# A nanobody against formylmethanofuran dehydrogenase subunit C

The target is subunit C of a gammaproteobacterial formylmethanofuran dehydrogenase, or possibly one domain of it: MSALTFSAKHETAQRVDMSPLVCQLLKELSLADIAAIELQNGKRKIRVDELFDISGEDSQDIIINNSYAKLDFIGKELASGRMTVQGEAGAYFGMG

The starting binder is a 112-residue nanobody: EVQLVESGGGLVQAGGSLRLSCVASGITIEDNLMAWYRQPPGNERDWVATIYKDSTGYADSVKGRFTVSRDNAKNTLYLQMNSLEPEDTATYYCWDHYNNIWGQGTLVTVSS

Modelled complex:
Amino acid sequence: MSALTFSAKHETAQRVDMSPLVCQLLKELSLADIAAIELQNGKRKIRVDELFDISGEDSQDIIINNSYAKLDFIGKELASGRMTVQGEAGAYFGMG
Amino acid sequence: EVQLVESGGGLVQAGGSLRLSCVASGITIEDNLMAWYRQPPGNERDWVATIYKDSTGYADSVKGRFTVSRDNAKNTLYLQMNSLEPEDTATYYCWDHYNNIWGQGTLVTVSS
Repeated sequence: MSALTFSAKHETAQRVDMSPLVCQLLKELSLADIAAIELQNGKRKIRVDELFDISGEDSQDIIINNSYAKLDFIGKELASGRMTVQGEAGAYFGMG
Repeated sequence: EVQLVESGGGLVQAGGSLRLSCVASGITIEDNLMAWYRQPPGNERDWVATIYKDSTGYADSVKGRFTVSRDNAKNTLYLQMNSLEPEDTATYYCWDHYNNIWGQGTLVTVSS
């Protein structure tokens, strides 16, 4: 039983809207469905599992690993649980 | 034009039930990440429930009493609310992740 960890596999050229990856929204969702979530990446979408390796299971304790400055809105409107960023973060980190 | 329109709110006695609807237009909501939120009077907006593909999730305060569901043929998201309590009083909003769009809200008042 470990933190649900999204480890970036590469950096993107365009900004990524990370706002869907917040503890309350992911509560009780299956890992397979979480992996399939599409994040806004510039004018296109990118699947979570295309950008991140996913490990762990506890959606109420999220880690963003290998984070970089184009990952925007990490923790936006976080209402419960905990999110930790390992690396850099983009715009609106920790803001609602 | 992309729109989410909530309905089904109203005044209900404690212990009662309501079903909220969120009709989407201008987009297809099939398999989208969608959520219900609520804003109690004078308070911040709180997450209530999420639906995505085959997964659903609920806030602890509503688990076992509320059920989120989706009818893809009607392009409609539902929130079935049972065993309502006065603390469930709030304006309820639906949200669509793909378009980052909120509905206008529907007021639910639960009286004791």

The site runs from target Pro20 to Glu38, across loops and short helices, and extends to nearby Lys45. It mixes nonpolar residues (Leu25, Leu29, Ala36, Ile37) with charged ones (Lys27, Glu28, Asp33). The binder meets it with CDR2, CDR3 and part of its framework.

Residues are numbered sequentially along each chain, not by an antibody scheme. Each step mutates the baseline, the best binder so far. All structures and outcomes are a model's predictions, not laboratory measurements.

## 1. Lys53→Asn

Binder Lys53, in CDR2, rests against target Asp33 and Ala36. The binder with Lys53→Asn is predicted to match the baseline and is not adopted. Asparagine gives up Ala36 but hydrogen-bonds to Asp33, apparently an even trade.

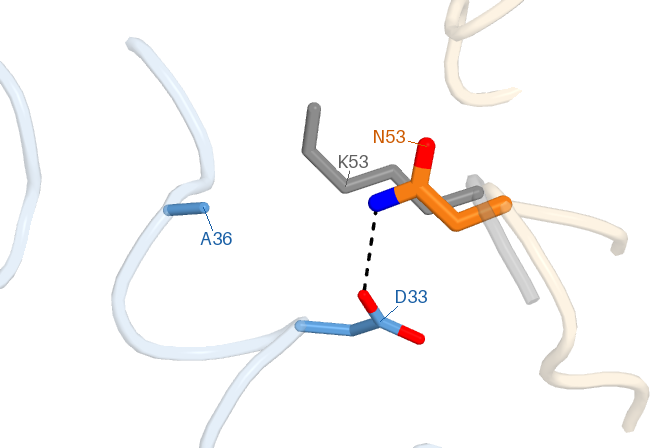
Lys53→Asn beside target Asp33 and Ala36, with the old side chain gray, the new one orange and target residues blue. Throughout, dashed lines are the polar contacts of just the one model drawn; the text counts only contacts that most of the models share.

## 2. Tyr98→Asn

Binder Tyr98, in CDR3, lies against target Glu38 and Lys45, and its backbone hydrogen-bonds to Lys45. The computed effect of Tyr98→Asn on binding is neutral, so tyrosine stays. The packing goes while the backbone bond survives, suggesting that the ring adds little.

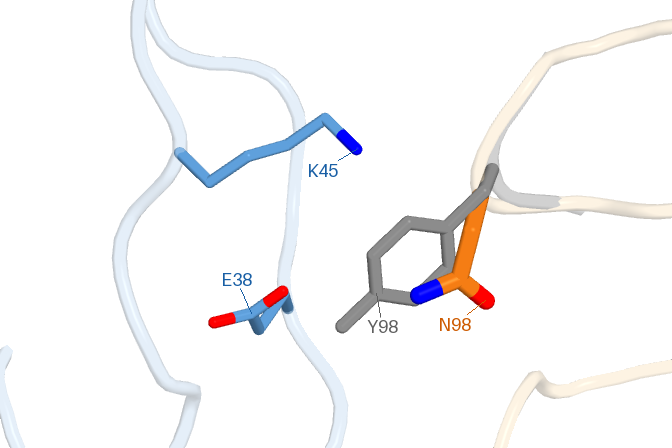
Tyr98→Asn with target Glu38 and Lys45.

## 3. Ala35→Met and Thr50→Arg

Binder Ala35, in CDR1, grazes target Leu25. Binder Thr50, in CDR2, nestles against target Leu25 and Leu29 and hydrogen-bonds to the Leu25 backbone. In the double mutant, predicted binding is greatly diminished, and the pair is dropped. No reliable complex emerges. Either longer side chain could crowd Leu25.

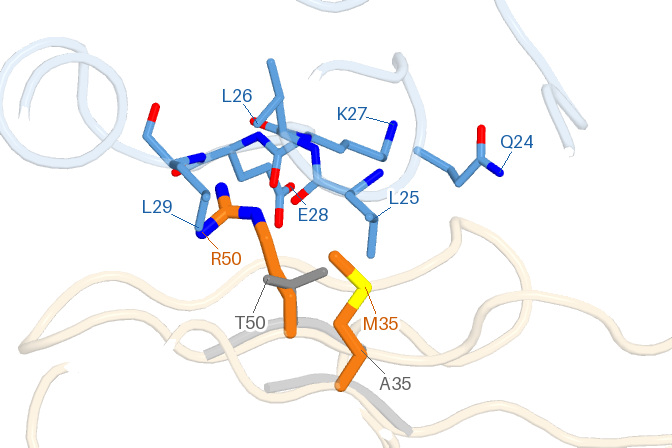
Ala35→Met and Thr50→Arg overlaid on the baseline pose, with target Gln24 through Leu29.

## 4. Tyr52→Asn and Tyr58→Phe

Both positions are in CDR2. Binder Tyr52 covers target Asp33, Ala36 and Ile37 and hydrogen-bonds to the Ala36 backbone, while binder Tyr58 bonds through its own backbone to target Glu28. The pair seems to hurt modelled binding severely and is discarded. The binder's placement becomes uncertain. Phenylalanine could keep a backbone bond, so losing the ring at 52 is the likelier cause, though unproven.

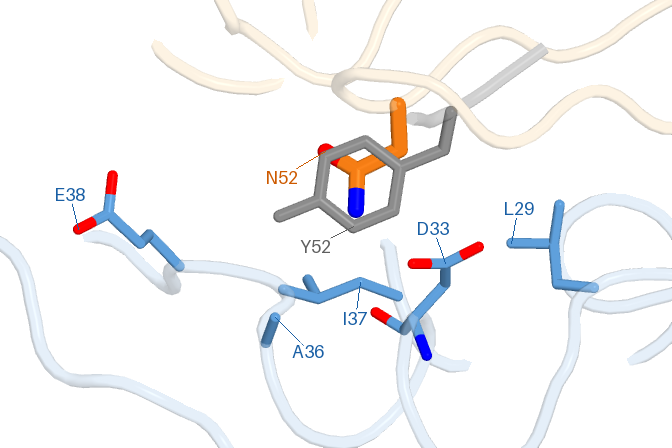
Tyr52→Asn with target Leu29, Asp33, Ala36, Ile37 and Glu38.

## 5. Ser55→Phe

Binder Ser55, in CDR2, fits against target Leu29 and Asp33 and hydrogen-bonds to Ser30 and Asp33. The Ser55→Phe variant is expected to bind far less strongly than the baseline and is set aside. It has no well-defined docking position. A bulky ring without a hydroxyl probably suits neither the space nor its polar partners.

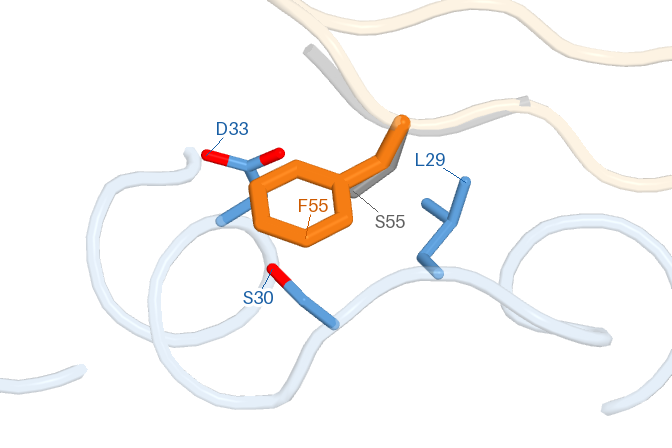
Ser55→Phe overlaid on the baseline pose, with target Leu29, Ser30 and Asp33.

## 6. Ser55→Asn

A polar amide now replaces the binder hydroxyl that bonds to target Ser30 and Asp33. With Ser55→Asn, the modelled binder holds the target much less firmly, and serine stays. Again no dependable complex forms. Polarity alone seems insufficient, and size and bonding geometry probably matter too.

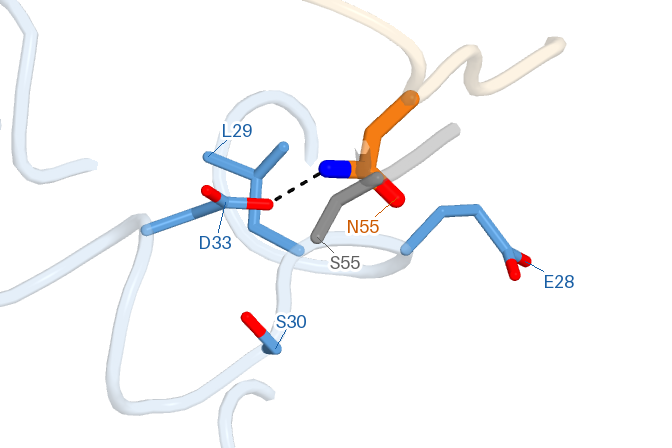
Ser55→Asn with target Glu28, Leu29, Ser30 and Asp33.

## 7. Gly57→Asn

Binder Gly57, in CDR2, skims target Lys27, Glu28 and Leu29. The binder with Gly57→Asn is predicted to underperform the baseline by a wide margin and is rejected. The model cannot place it with confidence. Glycine may allow a close approach, or a backbone shape, that a side chain disrupts.

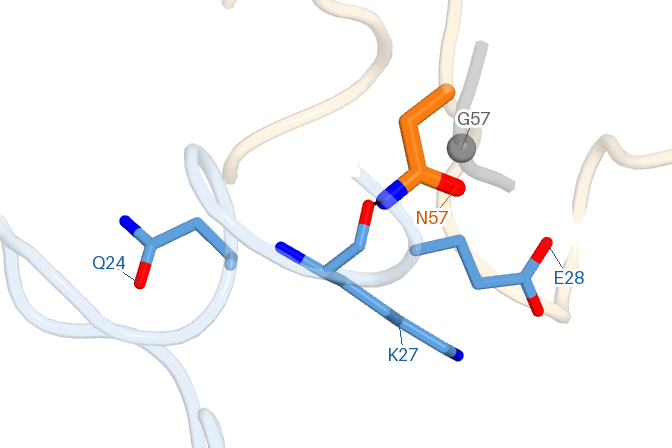
Gly57→Asn with target Gln24, Lys27 and Glu28.

## 8. Leu33→Trp

Binder Leu33, in CDR1, makes only glancing contact with target Pro20 and Leu29. The computed call on Leu33→Trp is strongly unfavorable, so leucine remains. No trustworthy arrangement is found. Light contact need not mean spare room, and the indole may be too large.

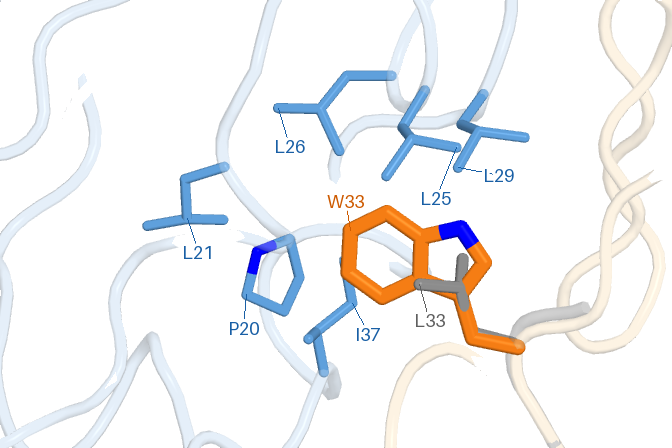
Leu33→Trp overlaid on the baseline pose, with target Pro20, Leu25, Leu29 and Ile37.

## 9. Thr50→Tyr and Thr56→Tyr

Binder Thr50 sits against target Leu25 and Leu29, while binder Thr56, also in CDR2, brushes target Lys27, Glu28 and Leu29. Predicted binding of this double mutant is sharply diminished, and neither mutation is kept. The complex is left unresolved. Crowding at 50 is plausible, but the two effects cannot be separated.

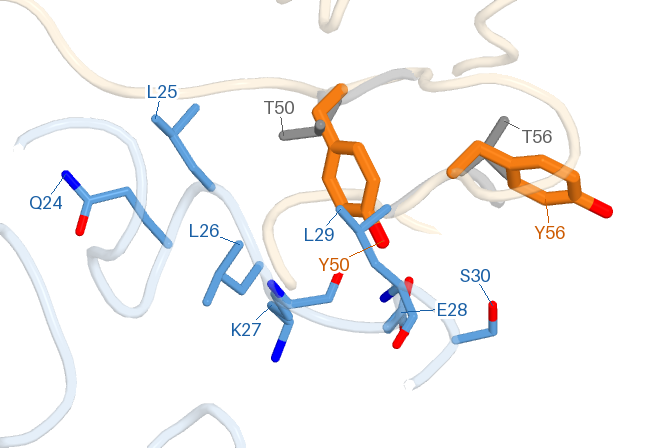
Thr50→Tyr and Thr56→Tyr overlaid on the baseline pose, with target Gln24 through Ser30.

## 10. Leu33→Ile and Tyr52→Arg

Binder Leu33 lies near target Pro20 and Leu29, and binder Tyr52 covers target Asp33, Ala36 and Ile37. Together the mutations seem to hurt modelled binding badly, and the baseline stands. No convincing docking results. Flexible, charged arginine may be a poor cover for Ala36 and Ile37, though isoleucine's branching could also contribute.

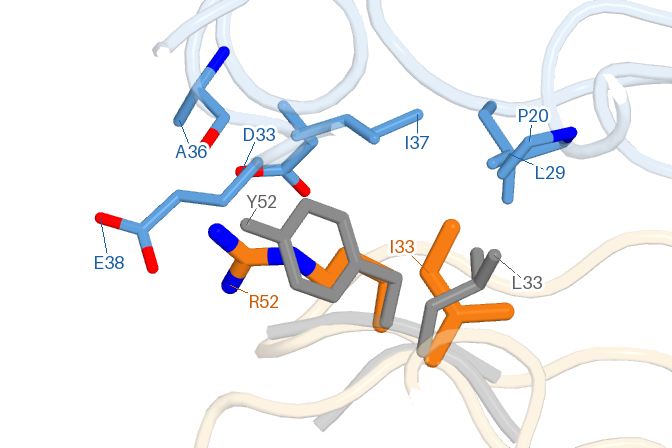
Leu33→Ile and Tyr52→Arg overlaid on the baseline pose, with target Pro20, Leu29, Asp33, Ala36 and Ile37.

## 11. Thr50→Glu

Binder Thr50, which hydrogen-bonds to the target Leu25 backbone, now changes alone. The Thr50→Glu variant is expected to bind far more weakly than the baseline and is dropped. Its placement is unreliable. Glutamate would lose the hydroxyl and put a charge among leucines. Like arginine and tyrosine, it also probably needs more room than threonine.

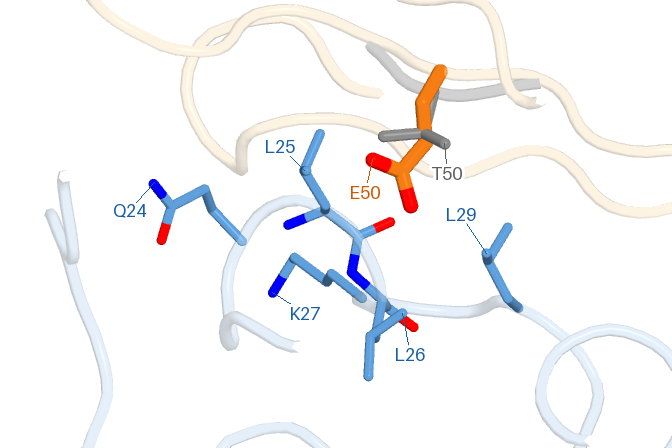
Thr50→Glu with target Gln24 through Lys27 and Leu29.

## 12. Thr56→Ile

Binder Thr56 has only marginal contact with target Lys27, Glu28 and Leu29. With Thr56→Ile, the modelled binder holds the target more firmly, and this variant becomes the baseline. Isoleucine merely grazes Glu28, so contacts do not explain the gain. It keeps threonine's branched shape and might steady CDR2.

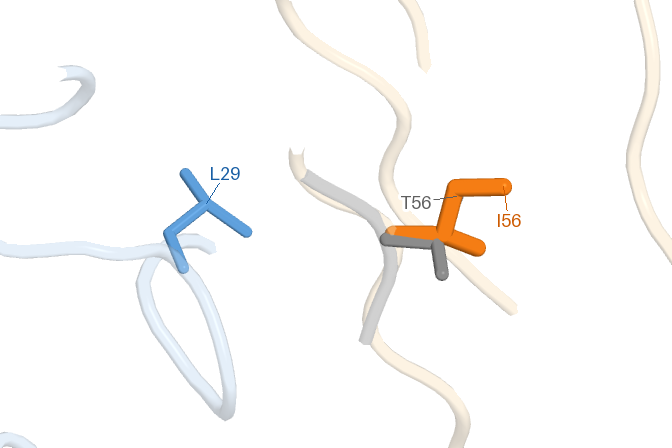
Thr56→Ile with target Leu29.

## 13. Lys53→Arg and His97→Asn

Binder Lys53 rests on target Asp33 and Ala36. Binder His97, in CDR3, touches target Pro20 and hydrogen-bonds to the Glu38 backbone. The binder with both mutations is predicted to outbind the baseline and replaces it.

Arg53 keeps the packing and adds a salt bridge to target Asp33, although it also approaches the positive target Arg47. Asn97 retains Pro20 but lacks the Glu38 bond in this model. The salt bridge may help, but neither mutation can be credited alone.

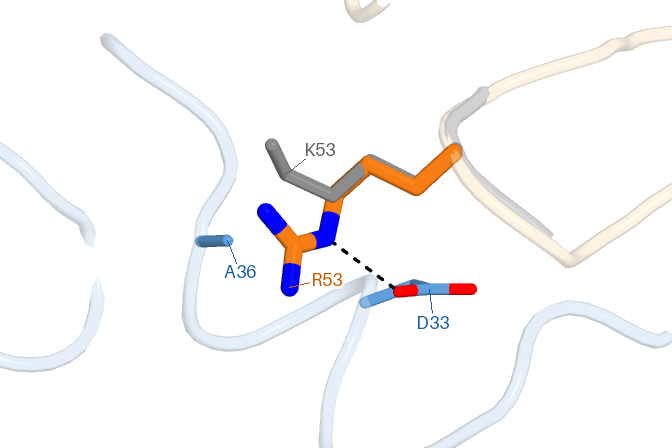
Lys53→Arg with target Asp33 and Ala36.

## 14. Asn97→Arg

Binder Asn97 lies against target Pro20. The computed effect of Asn97→Arg is strongly unfavorable, so asparagine stays.

Arginine keeps Pro20 and gains a salt bridge to target Asp17 and a hydrogen bond to target Ser19. Elsewhere, binder Trp47 loses target Leu25, binder Tyr98 loses target Lys45, and binder Asp54 nears the like-charged target Asp33. Reaching new partners appears to pull the wider interface out of register.

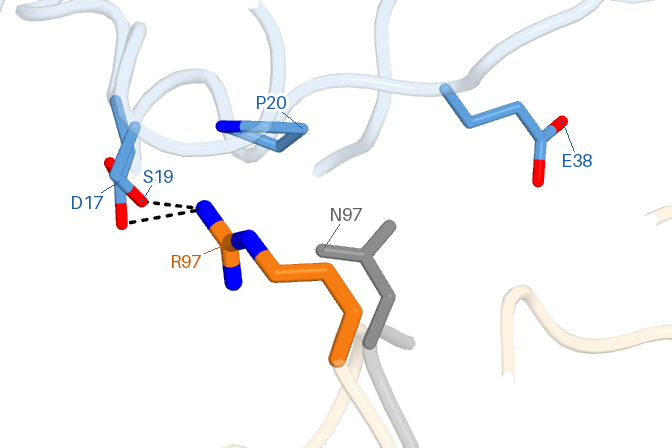
Asn97→Arg with target Asp17, Ser19, Pro20 and Glu38.

## 15. Tyr58→Arg

Binder Tyr58 hydrogen-bonds to target Glu28 through its backbone. In the Tyr58→Arg mutant, predicted binding is diminished, and tyrosine is retained. The backbone bond persists and no salt bridge to Glu28 appears, so the contacts leave the decline unexplained.

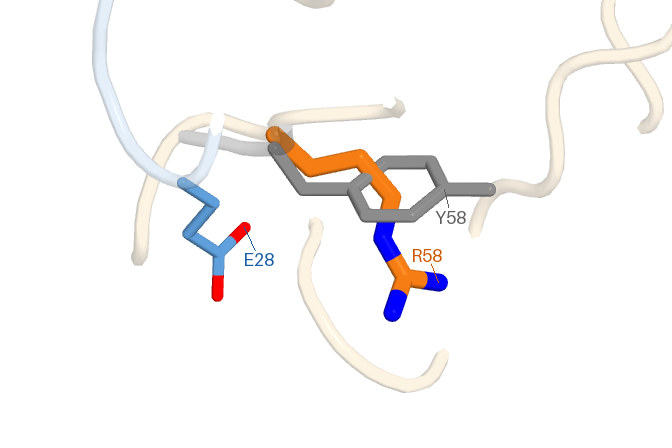
Tyr58→Arg with target Glu28.

## 16. Ser55→Thr and Gly57→Asp

Binder Ser55 bonds to target Ser30 and Asp33, and binder Gly57 passes close to target Lys27 through Leu29. The pair seems to hurt modelled binding greatly and is rejected. No stable placement is predicted. Threonine keeps a hydroxyl but adds a methyl, while aspartate brings bulk and negative charge near Glu28. Either could be responsible.

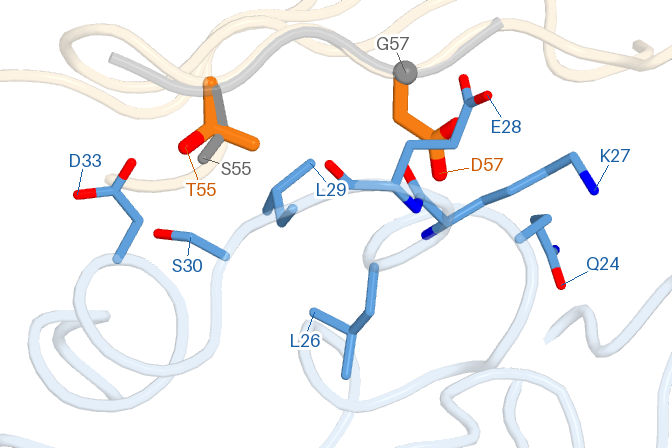
Ser55→Thr and Gly57→Asp overlaid on the baseline pose, with target Lys27 through Ser30 and Asp33.

## 17. Tyr52→His

Binder Tyr52 spans target Asp33, Ala36 and Ile37, bonding to the Ala36 backbone. The Tyr52→His variant is expected to bind more strongly than the baseline and takes its place.

Histidine still covers Ala36 and Ile37 but bonds to the Asp33 backbone instead. A compact polar ring may fit better here, preserving a flat face that asparagine and arginine match poorly. The gain comes although binder Leu33 loses contact with target Leu25 and binder Arg53 loses its salt bridge, which suggests that bridge is dispensable.

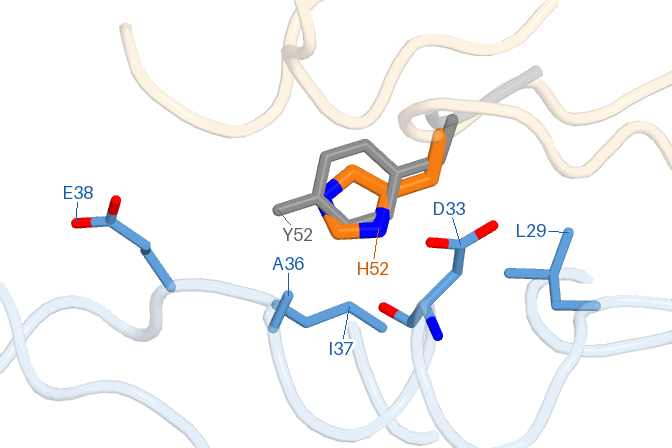
Tyr52→His with target Leu29, Asp33, Ala36, Ile37 and Glu38.

## 18. Ser55→Arg

Binder Ser55 remains hydrogen-bonded to target Ser30 and the acidic Asp33. With Ser55→Arg, the modelled binder holds the target far less firmly, and serine is kept. The model finds no credible complex. Complementary charge apparently cannot compensate for excess size, consistent with the other replacements here.

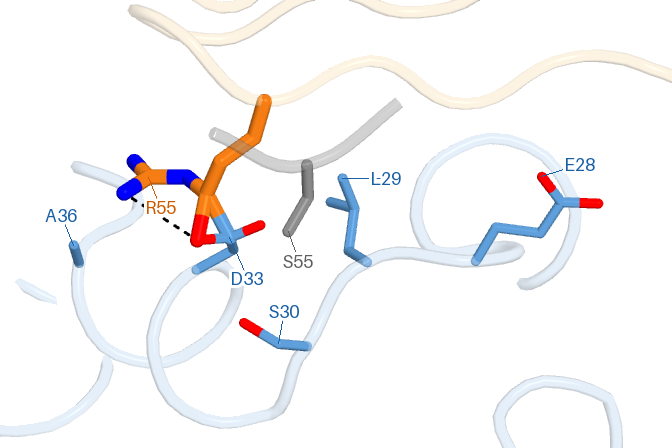
Ser55→Arg with target Glu28, Leu29, Ser30, Asp33 and Ala36.

## 19. Arg53→Asp

Binder Arg53 lies on target Asp33 and Ala36, close to target Arg47. The binder with Arg53→Asp is predicted to fall far short of the baseline and is not adopted. Aspartate loses Ala36 and sets its negative charge beside Asp33. Since similarly sized, neutral asparagine was tolerated earlier, repulsion is the likely cause.

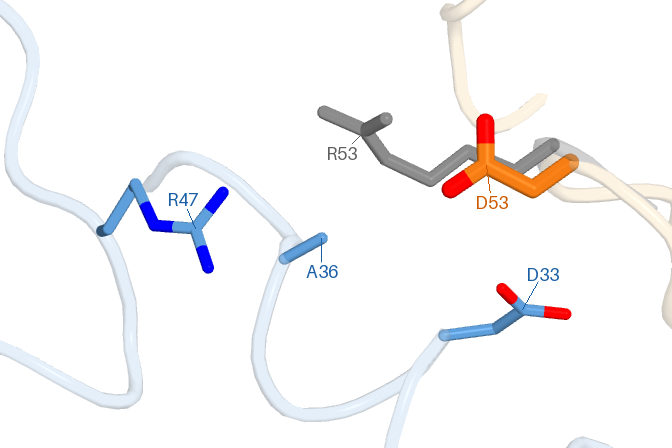
Arg53→Asp with target Asp33, Ala36 and Arg47.

## The final design

The best design carries Tyr52→His, Lys53→Arg, Thr56→Ile and His97→Asn: EVQLVESGGGLVQAGGSLRLSCVASGITIEDNLMAWYRQPPGNERDWVATIHRDSIGYADSVKGRFTVSRDNAKNTLYLQMNSLEPEDTATYYCWDNYNNIWGQGTLVTVSS

It is predicted to bind far better than the starting nanobody, with a confidently modelled interface. In this model binder Asn97 does bond to the target Glu38 backbone, and binder Leu33 touches target Ile37.

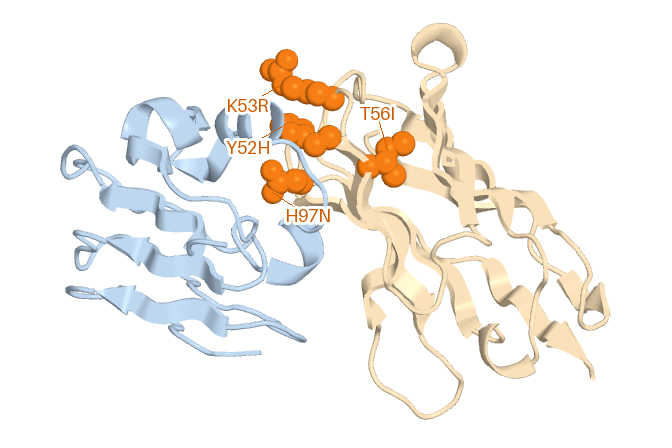
The final complex, with the target pale blue, the binder pale orange and side chains that differ from the start as orange spheres.

## What the target wants

The predictions favor a closely fitted CDR2 built on small residues: binder Thr50 against target Leu25 and Leu29, binder Ser55 bonding to target Ser30 and Asp33, and binder Gly57 beside target Lys27 and Glu28. They also favor histidine's compact ring at binder position 52, a positive or neutral polar residue at 53, isoleucine at 56, tyrosine over arginine at 58, and a modest polar side chain at 97. At 98 the backbone bond seems to matter more than the ring.

Supporting contacts, never varied here, come from binder Trp47 and Trp95 on target Leu25, and from framework salt bridges joining binder Asp60, Lys63 and Arg45 to target Lys27, Glu28 and Glu77, respectively.

The models argue against added bulk at binder positions 33, 50, 55 and 57, negative charge at 53, and a long side chain at 97 that gains new partners at the expense of the overall fit.